# Mutating a minibinder against a thermonuclease family protein

The starting design was a helical minibinder of 74 residues, and its target was a thermonuclease family protein from Rhodobacterales.

Starting design: QDFFDLLTAAELDEDAQEELDEFFDLLDEGDEFDDEDFERFARLAARALGASSSDYDTFRAEIRDFVDYFYDSQ

Target: MAFQHSASSSGRERRQQPRNKAFSSSSSVAQVQRRIICGAAYVTDGDTITINKQQIRLFGIDAPELEHPYGKQAKWAMVKLCKGQTIQAEIIESDGHGRSVALCTLPDGRDLSAELVKQGLAIDWPKFSNGKYRHLEVAGVRRKLWLADARQRGRMDIWAKFEANRQGQSR

Predicted structure:
Amino acid sequence: MAFQHSASSSGRERRQQPRNKAFSSSSSVAQVQRRIICGAAYVTDGDTITINKQQIRLFGIDAPELEHPYGKQAKWAMVKLCKGQTIQAEIIESDGHGRSVALCTLPDGRDLSAELVKQGLAIDWPKFSNGKYRHLEVAGVRRKLWLADARQRGRMDIWAKFEANRQGQSR
Amino acid sequence: QDFFDLLTAAELDEDAQEELDEFFDLLDEGDEFDDEDFERFARLAARALGASSSDYDTFRAEIRDFVDYFYDSQ
Repeated sequence: MAFQHSASSSGRERRQQPRNKAFSSSSSVAQVQRRIICGAAYVTDGDTITINKQQIRLFGIDAPELEHPYGKQAKWAMVKLCKGQTIQAEIIESDGHGRSVALCTLPDGRDLSAELVKQGLAIDWPKFSNGKYRHLEVAGVRRKLWLADARQRGRMDIWAKFEANRQGQSR
Repeated sequence: QDFFDLLTAAELDEDAQEELDEFFDLLDEGDEFDDEDFERFARLAARALGASSSDYDTFRAEIRDFVDYFYDSQ
């Protein structure tokens, strides 16, 4: 593609670079920032681990929050999966708050996200996974993990109500 | 998949969920489990999985193995 007179310069709102689908798509090199981290995992909750001081969100799934129903089960299932294992995390992106999203695998090749979904302790998050884990979901899991399901549906009112009731009881 | 995986994946009523949360709270706090704790949580597992009392020794042993496994470096 020739660039003889593309005279535009600067800014997203002021960017005059036309969307050219032939070549200049904004993501022509999608794997530029791929990193692989290996190490023992410290488990924060069912979908969040730390390897070598790097906080990692597991790719493509949503586990219940630690303080929500089944949250501790999801955490400790992940602890059991990771215990004594060197975890490989293939970094997909950073979330802008010092946390990375990664595809995490056990030494035998099992995908940690897939394993937690198979156990009925996480649900697929199609927005991020493109449906990768949906077929692994246990029947009824979205009823069981209803707060995670509500988050995916944008029902943060359900979340807020649950959190308000819980704070009133535990404080 | 072992019984612990089945227990953690099981759909629990509210009372069982609360009691299992207490088990995990003990783990998070690093508290020692005594024999009464292991017996208590073996009963929880048996009720949650619909098992007979003849499975109690198995559940208690597996819960103890999990707790020991978590606290050991191996």

All structures and binding changes were computed from predicted interfaces, not measured.

The binder sat mainly against the target helix running through Lys72, Gln73, Lys75, Trp76, Val79 and Lys80. Binder helices 1, 2 and 4 laid hydrophobic side chains against it, while acidic residues paired with its lysines. Each design was made from the best one so far, called the template.

## 1. p.Asp28Glu

Binder Asp28, in helix 2, formed a salt bridge with target Lys75 and rested against target Trp76. After p.Asp28Glu, predicted affinity was higher, and this design became the template. Glu28 kept the bridge without the Trp76 contact, and binder Leu12 gained packing against target Tyr70. The extra methylene may have let the carboxylate reach the lysine more comfortably.

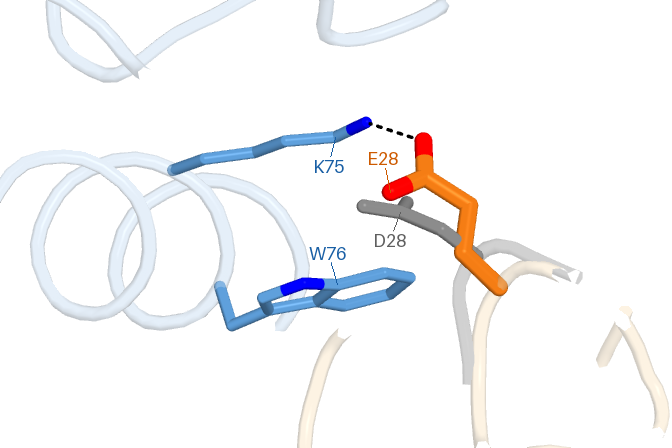
Binder p.Asp28Glu, with the old side chain gray, the new one orange, and target Lys75 and Trp76 blue. Here and below, any dashes link polar atoms that lie close in one sampled model; a bond that most other predictions lack is treated as absent in the text.

## 2. p.Thr8Val

In binder helix 1, Thr8 lay against target Gln73 and Leu121 and made a backbone hydrogen bond to target Lys144. Once p.Thr8Val was in the sequence, computed affinity rose, and the mutation was kept. Val8 retained the packing, though not the hydrogen bond. Exchanging a hydroxyl for a methyl probably suited the nonpolar leucine.

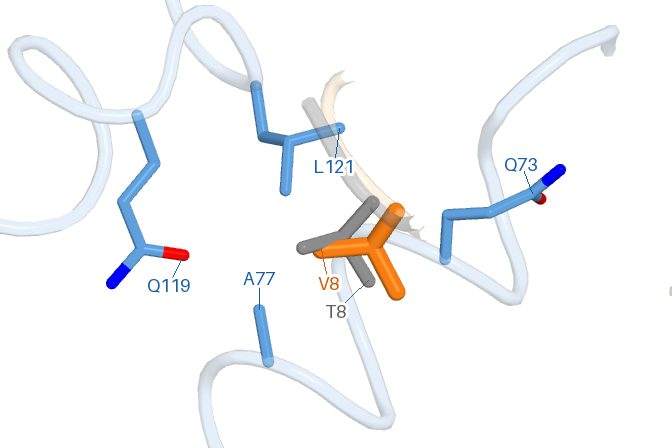
Binder p.Thr8Val among target Gln73, Ala77, Gln119 and Leu121.

## 3. p.Asp2His

Asp2, in the binder's opening loop, paired with target Lys80. Given p.Asp2His, the binder was expected to bind worse, so the template stood. His2 found no lasting partner, although binder Gln1 now leaned on that lysine. Losing the charge pair was the likely cost.

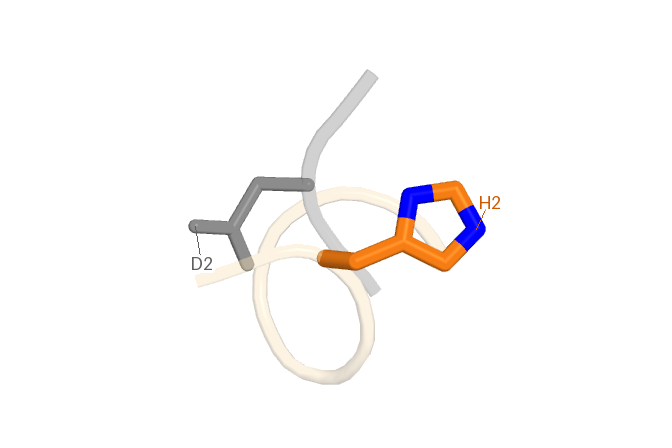
Binder p.Asp2His, with the old binder overlaid on the new pose.

## 4. p.Glu28Asp

In the template, binder Glu28 bridged to target Lys75 and also touched target Trp76. For the reversal p.Glu28Asp, the prediction was weaker binding, and glutamate stayed. Asp28 held only the salt bridge. Since either acid could make that pair, reach appeared to separate them, as in design 1.

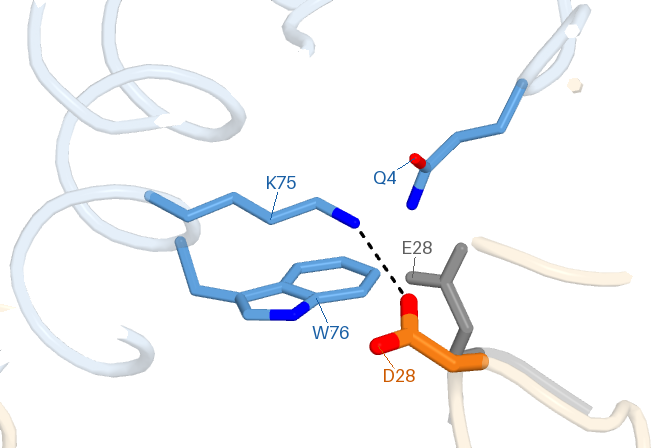
Binder p.Glu28Asp with target Gln4, Lys75 and Trp76.

## 5. p.Gln17His

Binder Gln17, in helix 2, touched target Pro69 and hydrogen-bonded to target Gln73 and the backbone of target Tyr70. Variant p.Gln17His showed a large loss in predicted affinity and was dropped. It could not be placed reliably on the target. A rigid imidazole may have been unable to reproduce the bonds of glutamine's flexible amide.

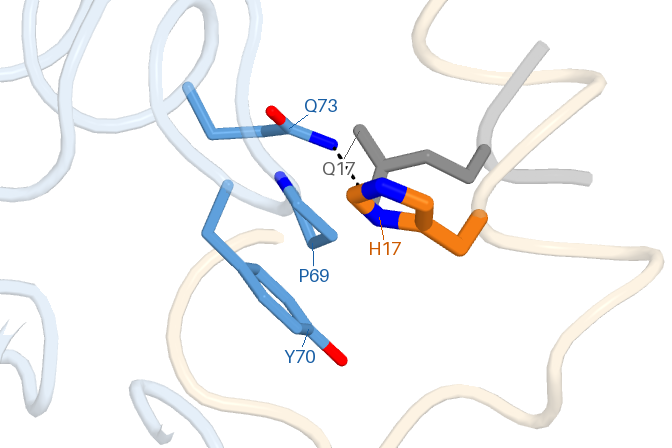
Binder p.Gln17His beside target Pro69, Tyr70 and Gln73.

## 6. p.Gln1Asn, p.Glu14Met and p.Phe24Tyr

The binder's terminal Gln1 had no stable contact. In helix 2, Glu14 grazed target Gln169, and Phe24 nestled against target Lys72, Gln73 and Trp76. With all three mutations, modelled affinity fell sharply, and none was kept. The pose was uncertain. An added hydroxyl at the packed position 24 was a plausible cause, but it was not tested alone.

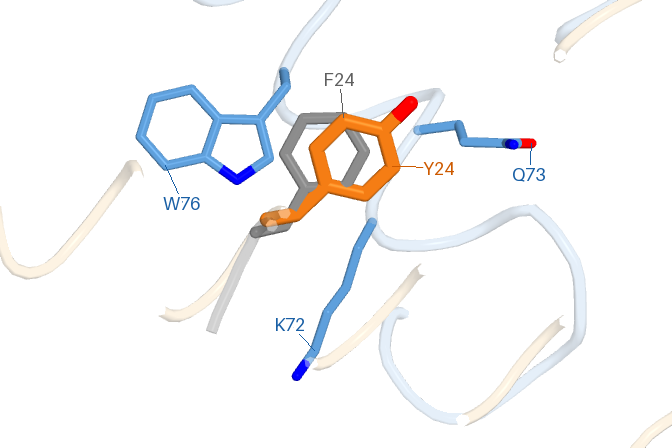
Binder p.Phe24Tyr with target Lys72, Gln73 and Trp76.

## 7. p.Ala9Trp

Ala9, in binder helix 1, made a backbone hydrogen bond to target Lys144. After p.Ala9Trp, predicted affinity was far lower, and the template was unchanged. No trustworthy arrangement emerged, perhaps because the indole was too bulky where the helix approached the target so closely.

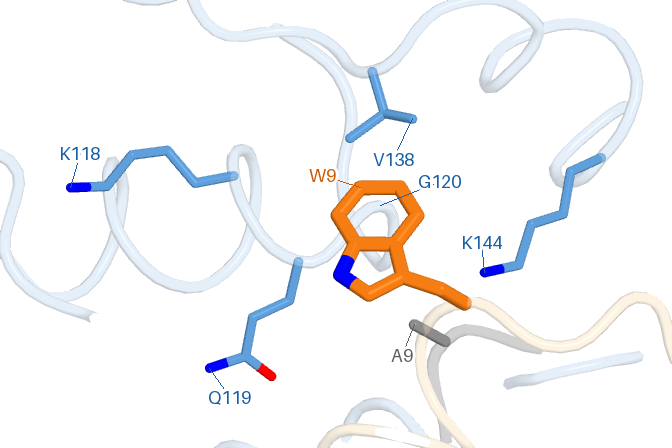
Binder p.Ala9Trp overlaid on the earlier design's pose, near target Lys118, Gln119, Gly120, Val138 and Lys144.

## 8. p.Asp5Asn

Binder Asp5, in helix 1, formed a salt bridge with target Lys80. Once p.Asp5Asn was in place, computed affinity was lower, and the design was set aside. Asn5 only brushed target Lys80 and Gln119, while binder Gln17 gained packing on target Tyr70. The neutral amide could not form the bridge, though this alone did not establish the cause.

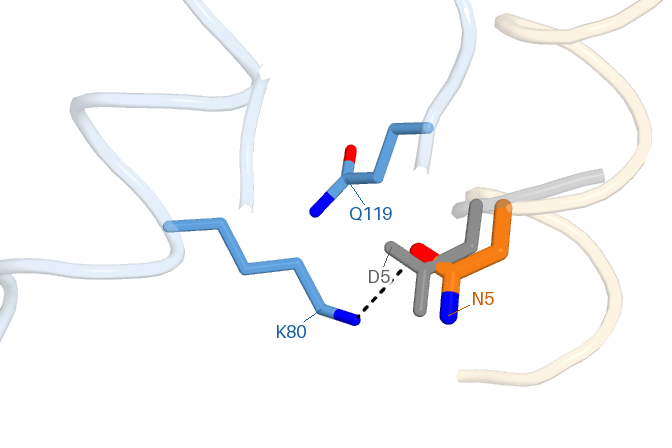
Binder p.Asp5Asn near target Lys80 and Gln119.

## 9. p.Phe24Trp

The ring of binder Phe24 lay against target Lys72, Gln73 and Trp76. Given p.Phe24Trp, the binder was predicted to bind far worse, so phenylalanine remained. The new contacts could not be assigned with confidence. Together with design 6, this suggested a site with little room beyond a phenyl ring.

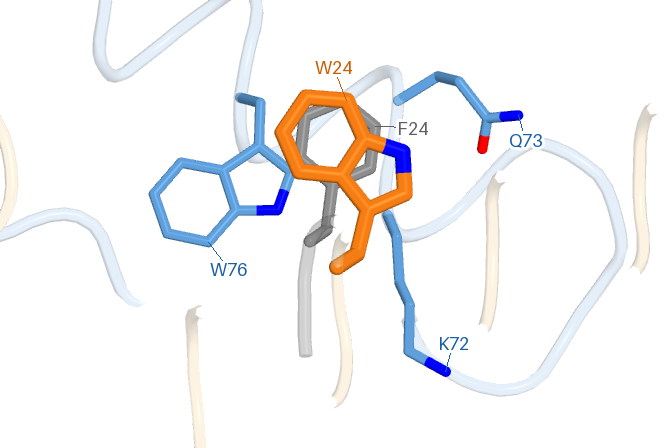
Binder p.Phe24Trp with target Lys72, Gln73 and Trp76.

## 10. p.Ala9Ser and p.Tyr71Asn

Binder Ala9 had its backbone bond to target Lys144, whereas Tyr71, in binder helix 4, had no consistent partner. For this pair of mutations, the prediction was improved binding, and both entered the template. Ser9 kept the bond and added another to the backbone of target Gln119; Asn71 remained unengaged. A small hydroxyl plausibly fitted where tryptophan had not, but neither mutation was isolated.

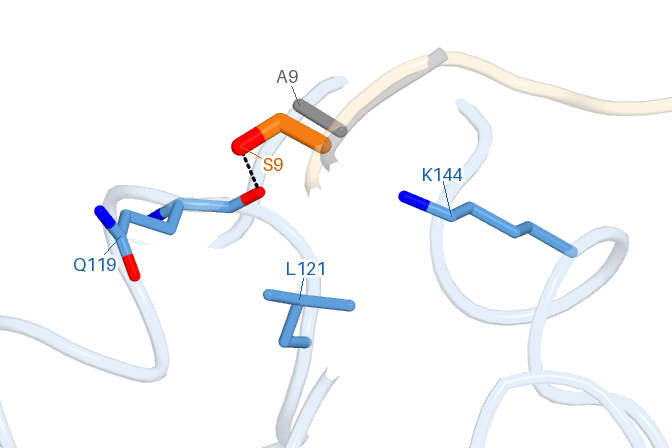
Binder p.Ala9Ser beside target Gln119, Leu121 and Lys144.

## 11. p.Glu29Asp, p.Arg60Ala and p.Asp72Ser

Binder Glu29 (helix 2) and Arg60 (helix 4) had no lasting target contacts, and loop residue Asp72 skimmed target Lys83. The triple variant showed a gain in computed affinity and was carried forward. Asp29 and Ala60 stayed off the interface, and Ser72 still only skimmed the lysine, so the contacts did not explain the gain.

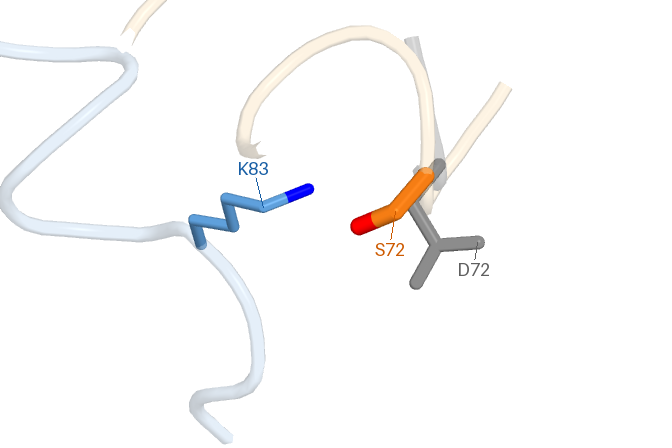
Binder p.Asp72Ser near target Lys83.

## 12. p.Tyr69Glu

Tyr69, in binder helix 4, lay along target Lys83 and made a backbone hydrogen bond to it. With p.Tyr69Glu, predicted affinity fell, and tyrosine was retained. Glu69 hardly reached the lysine. An aromatic ring against the lysine's hydrocarbon stem apparently offered more here than an opposite charge.

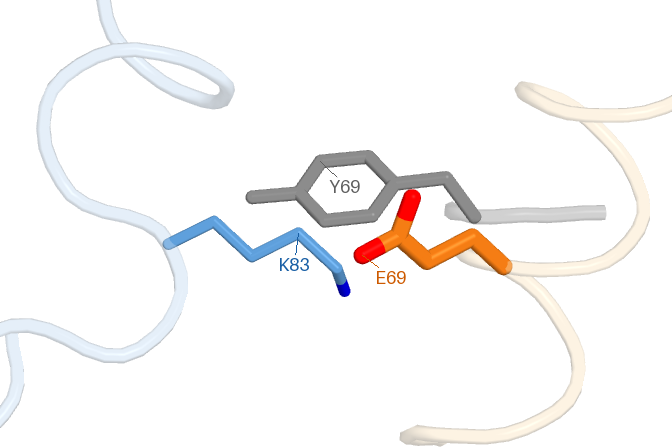
Binder p.Tyr69Glu beside target Lys83.

## 13. p.Asp31Glu

Asp31 sat in a binder loop without a steady target partner. After p.Asp31Glu, modelled affinity was about the same, and the template stood. Glu31 was equally unengaged, which probably made its extra length irrelevant.

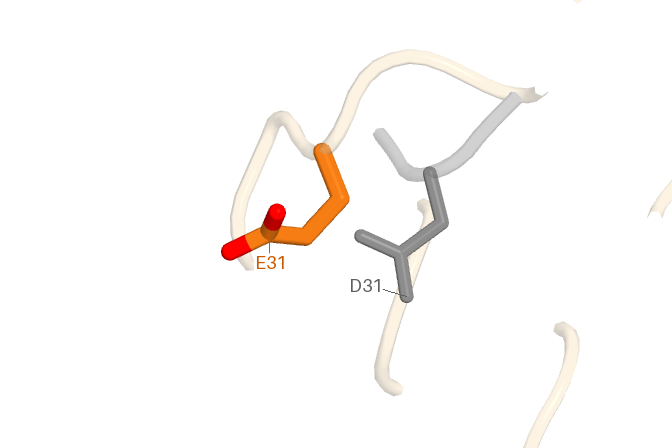
Binder p.Asp31Glu, with no target residue near enough to draw.

## 14. p.Phe70Leu

Binder Phe70, in helix 4, pressed against target Trp76 and Val79. Once p.Phe70Leu was introduced, expected affinity was lower, and the mutation was discarded. Leu70 kept the Trp76 contact and made a backbone hydrogen bond to target Lys83, while binder Phe66 met target Lys80. These additions apparently did not offset the smaller side chain's lost packing on Val79.

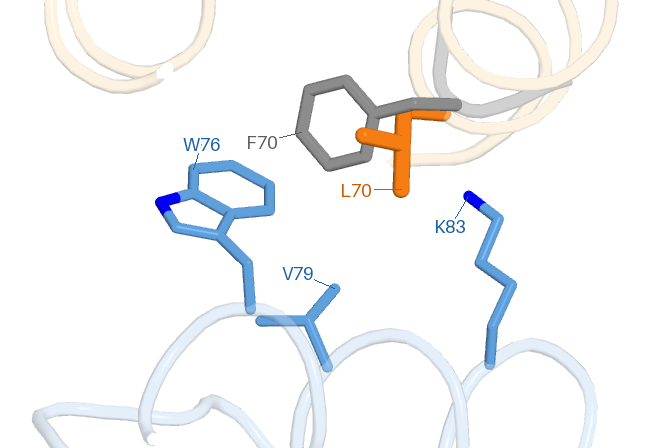
Binder p.Phe70Leu with target Trp76, Val79 and Lys83.

## 15. p.Glu11Lys and p.Phe66Tyr

Binder loop residue Glu11 lightly touched target Tyr70 and Arg143, and Phe66, in binder helix 4, grazed target Trp76. Given both mutations, the binder was predicted to bind far worse, and neither was adopted. No dependable pose was found. Repulsion from the arginine or a poorly accommodated hydroxyl could have contributed, but the two could not be separated.

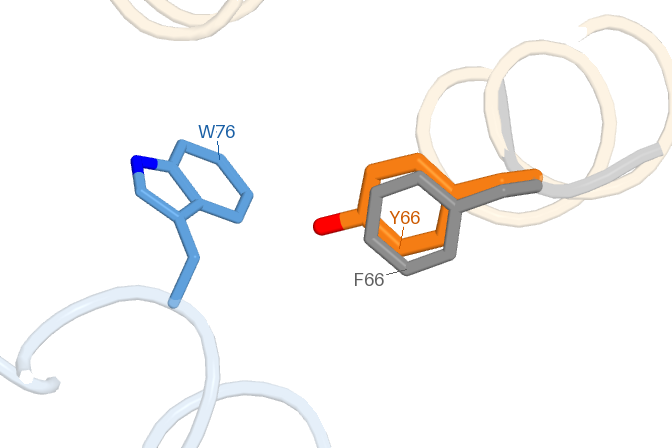
Binder p.Phe66Tyr overlaid on the earlier design's pose, near target Trp76.

## 16. p.Phe66Val

Binder Phe66 had only its glancing contact with target Trp76. For p.Phe66Val, the computed result was better binding, and this became the template. Val66 made no stable target contact, but binder Phe70 gained packing against target Lys80. Removing bulk a helical turn away may have let that ring settle more fully.

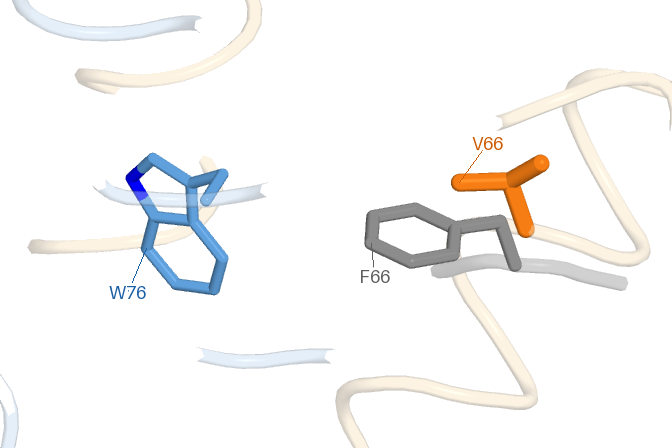
Binder p.Phe66Val near target Trp76.

## 17. p.Asp5Ala

Binder Asp5 now bridged to target Lys80 and hydrogen-bonded to target Gln119. Variant p.Asp5Ala showed essentially no change in predicted affinity, and the template stayed. Ala5 lost both interactions, so the contacts did not explain this tolerance. The loss with asparagine in design 8, on an earlier template, therefore could not simply be blamed on the missing charge.

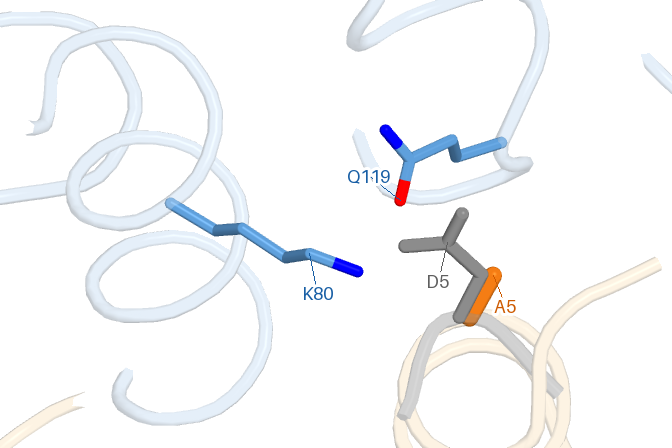
Binder p.Asp5Ala near target Lys80 and Gln119.

## The final design and what the target wants

Design 16 was the best overall, with a confidently modelled interface and far better predicted binding than the start. It carried p.Thr8Val, p.Ala9Ser, p.Asp28Glu, p.Glu29Asp, p.Arg60Ala, p.Phe66Val, p.Tyr71Asn and p.Asp72Ser.

Final design: QDFFDLLVSAELDEDAQEELDEFFDLLEDGDEFDDEDFERFARLAARALGASSSDYDTFAAEIRDVVDYFNSSQ

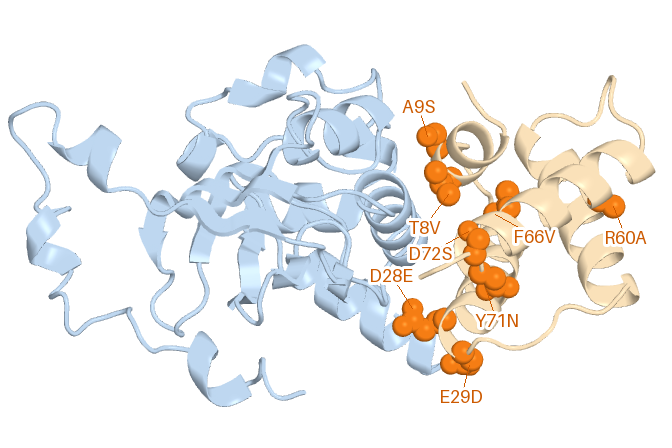
The final complex, with the target pale blue, the binder pale orange, and side chains that differ from the start as orange spheres.

The predictions favored a hydrophobic patch around target Trp76, supplied by binder Phe4, Phe24, Leu27 and Phe70. Phenylalanine was preferred at binder positions 24 and 70, with a smaller valine at 66. They also favored binder Val8 against target Leu121, binder Tyr69 along target Lys83, and the amide of binder Gln17 bonding to target Tyr70 and Gln73. Binder position 9 appeared to need a small residue, though serine's gain came with a second mutation.

Around this patch, the predictions favored acids facing the target's lysines, notably binder Asp2 for Lys80 and the longer Glu28 for Lys75. Binder Asp25 paired with target Lys72 but was never varied, and Asp5 could give way to alanine. The changes to avoid, on these predictions, were tryptophan at binder positions 9 or 24, histidine at 2 or 17, asparagine at 5, glutamate at 69 and leucine at 70.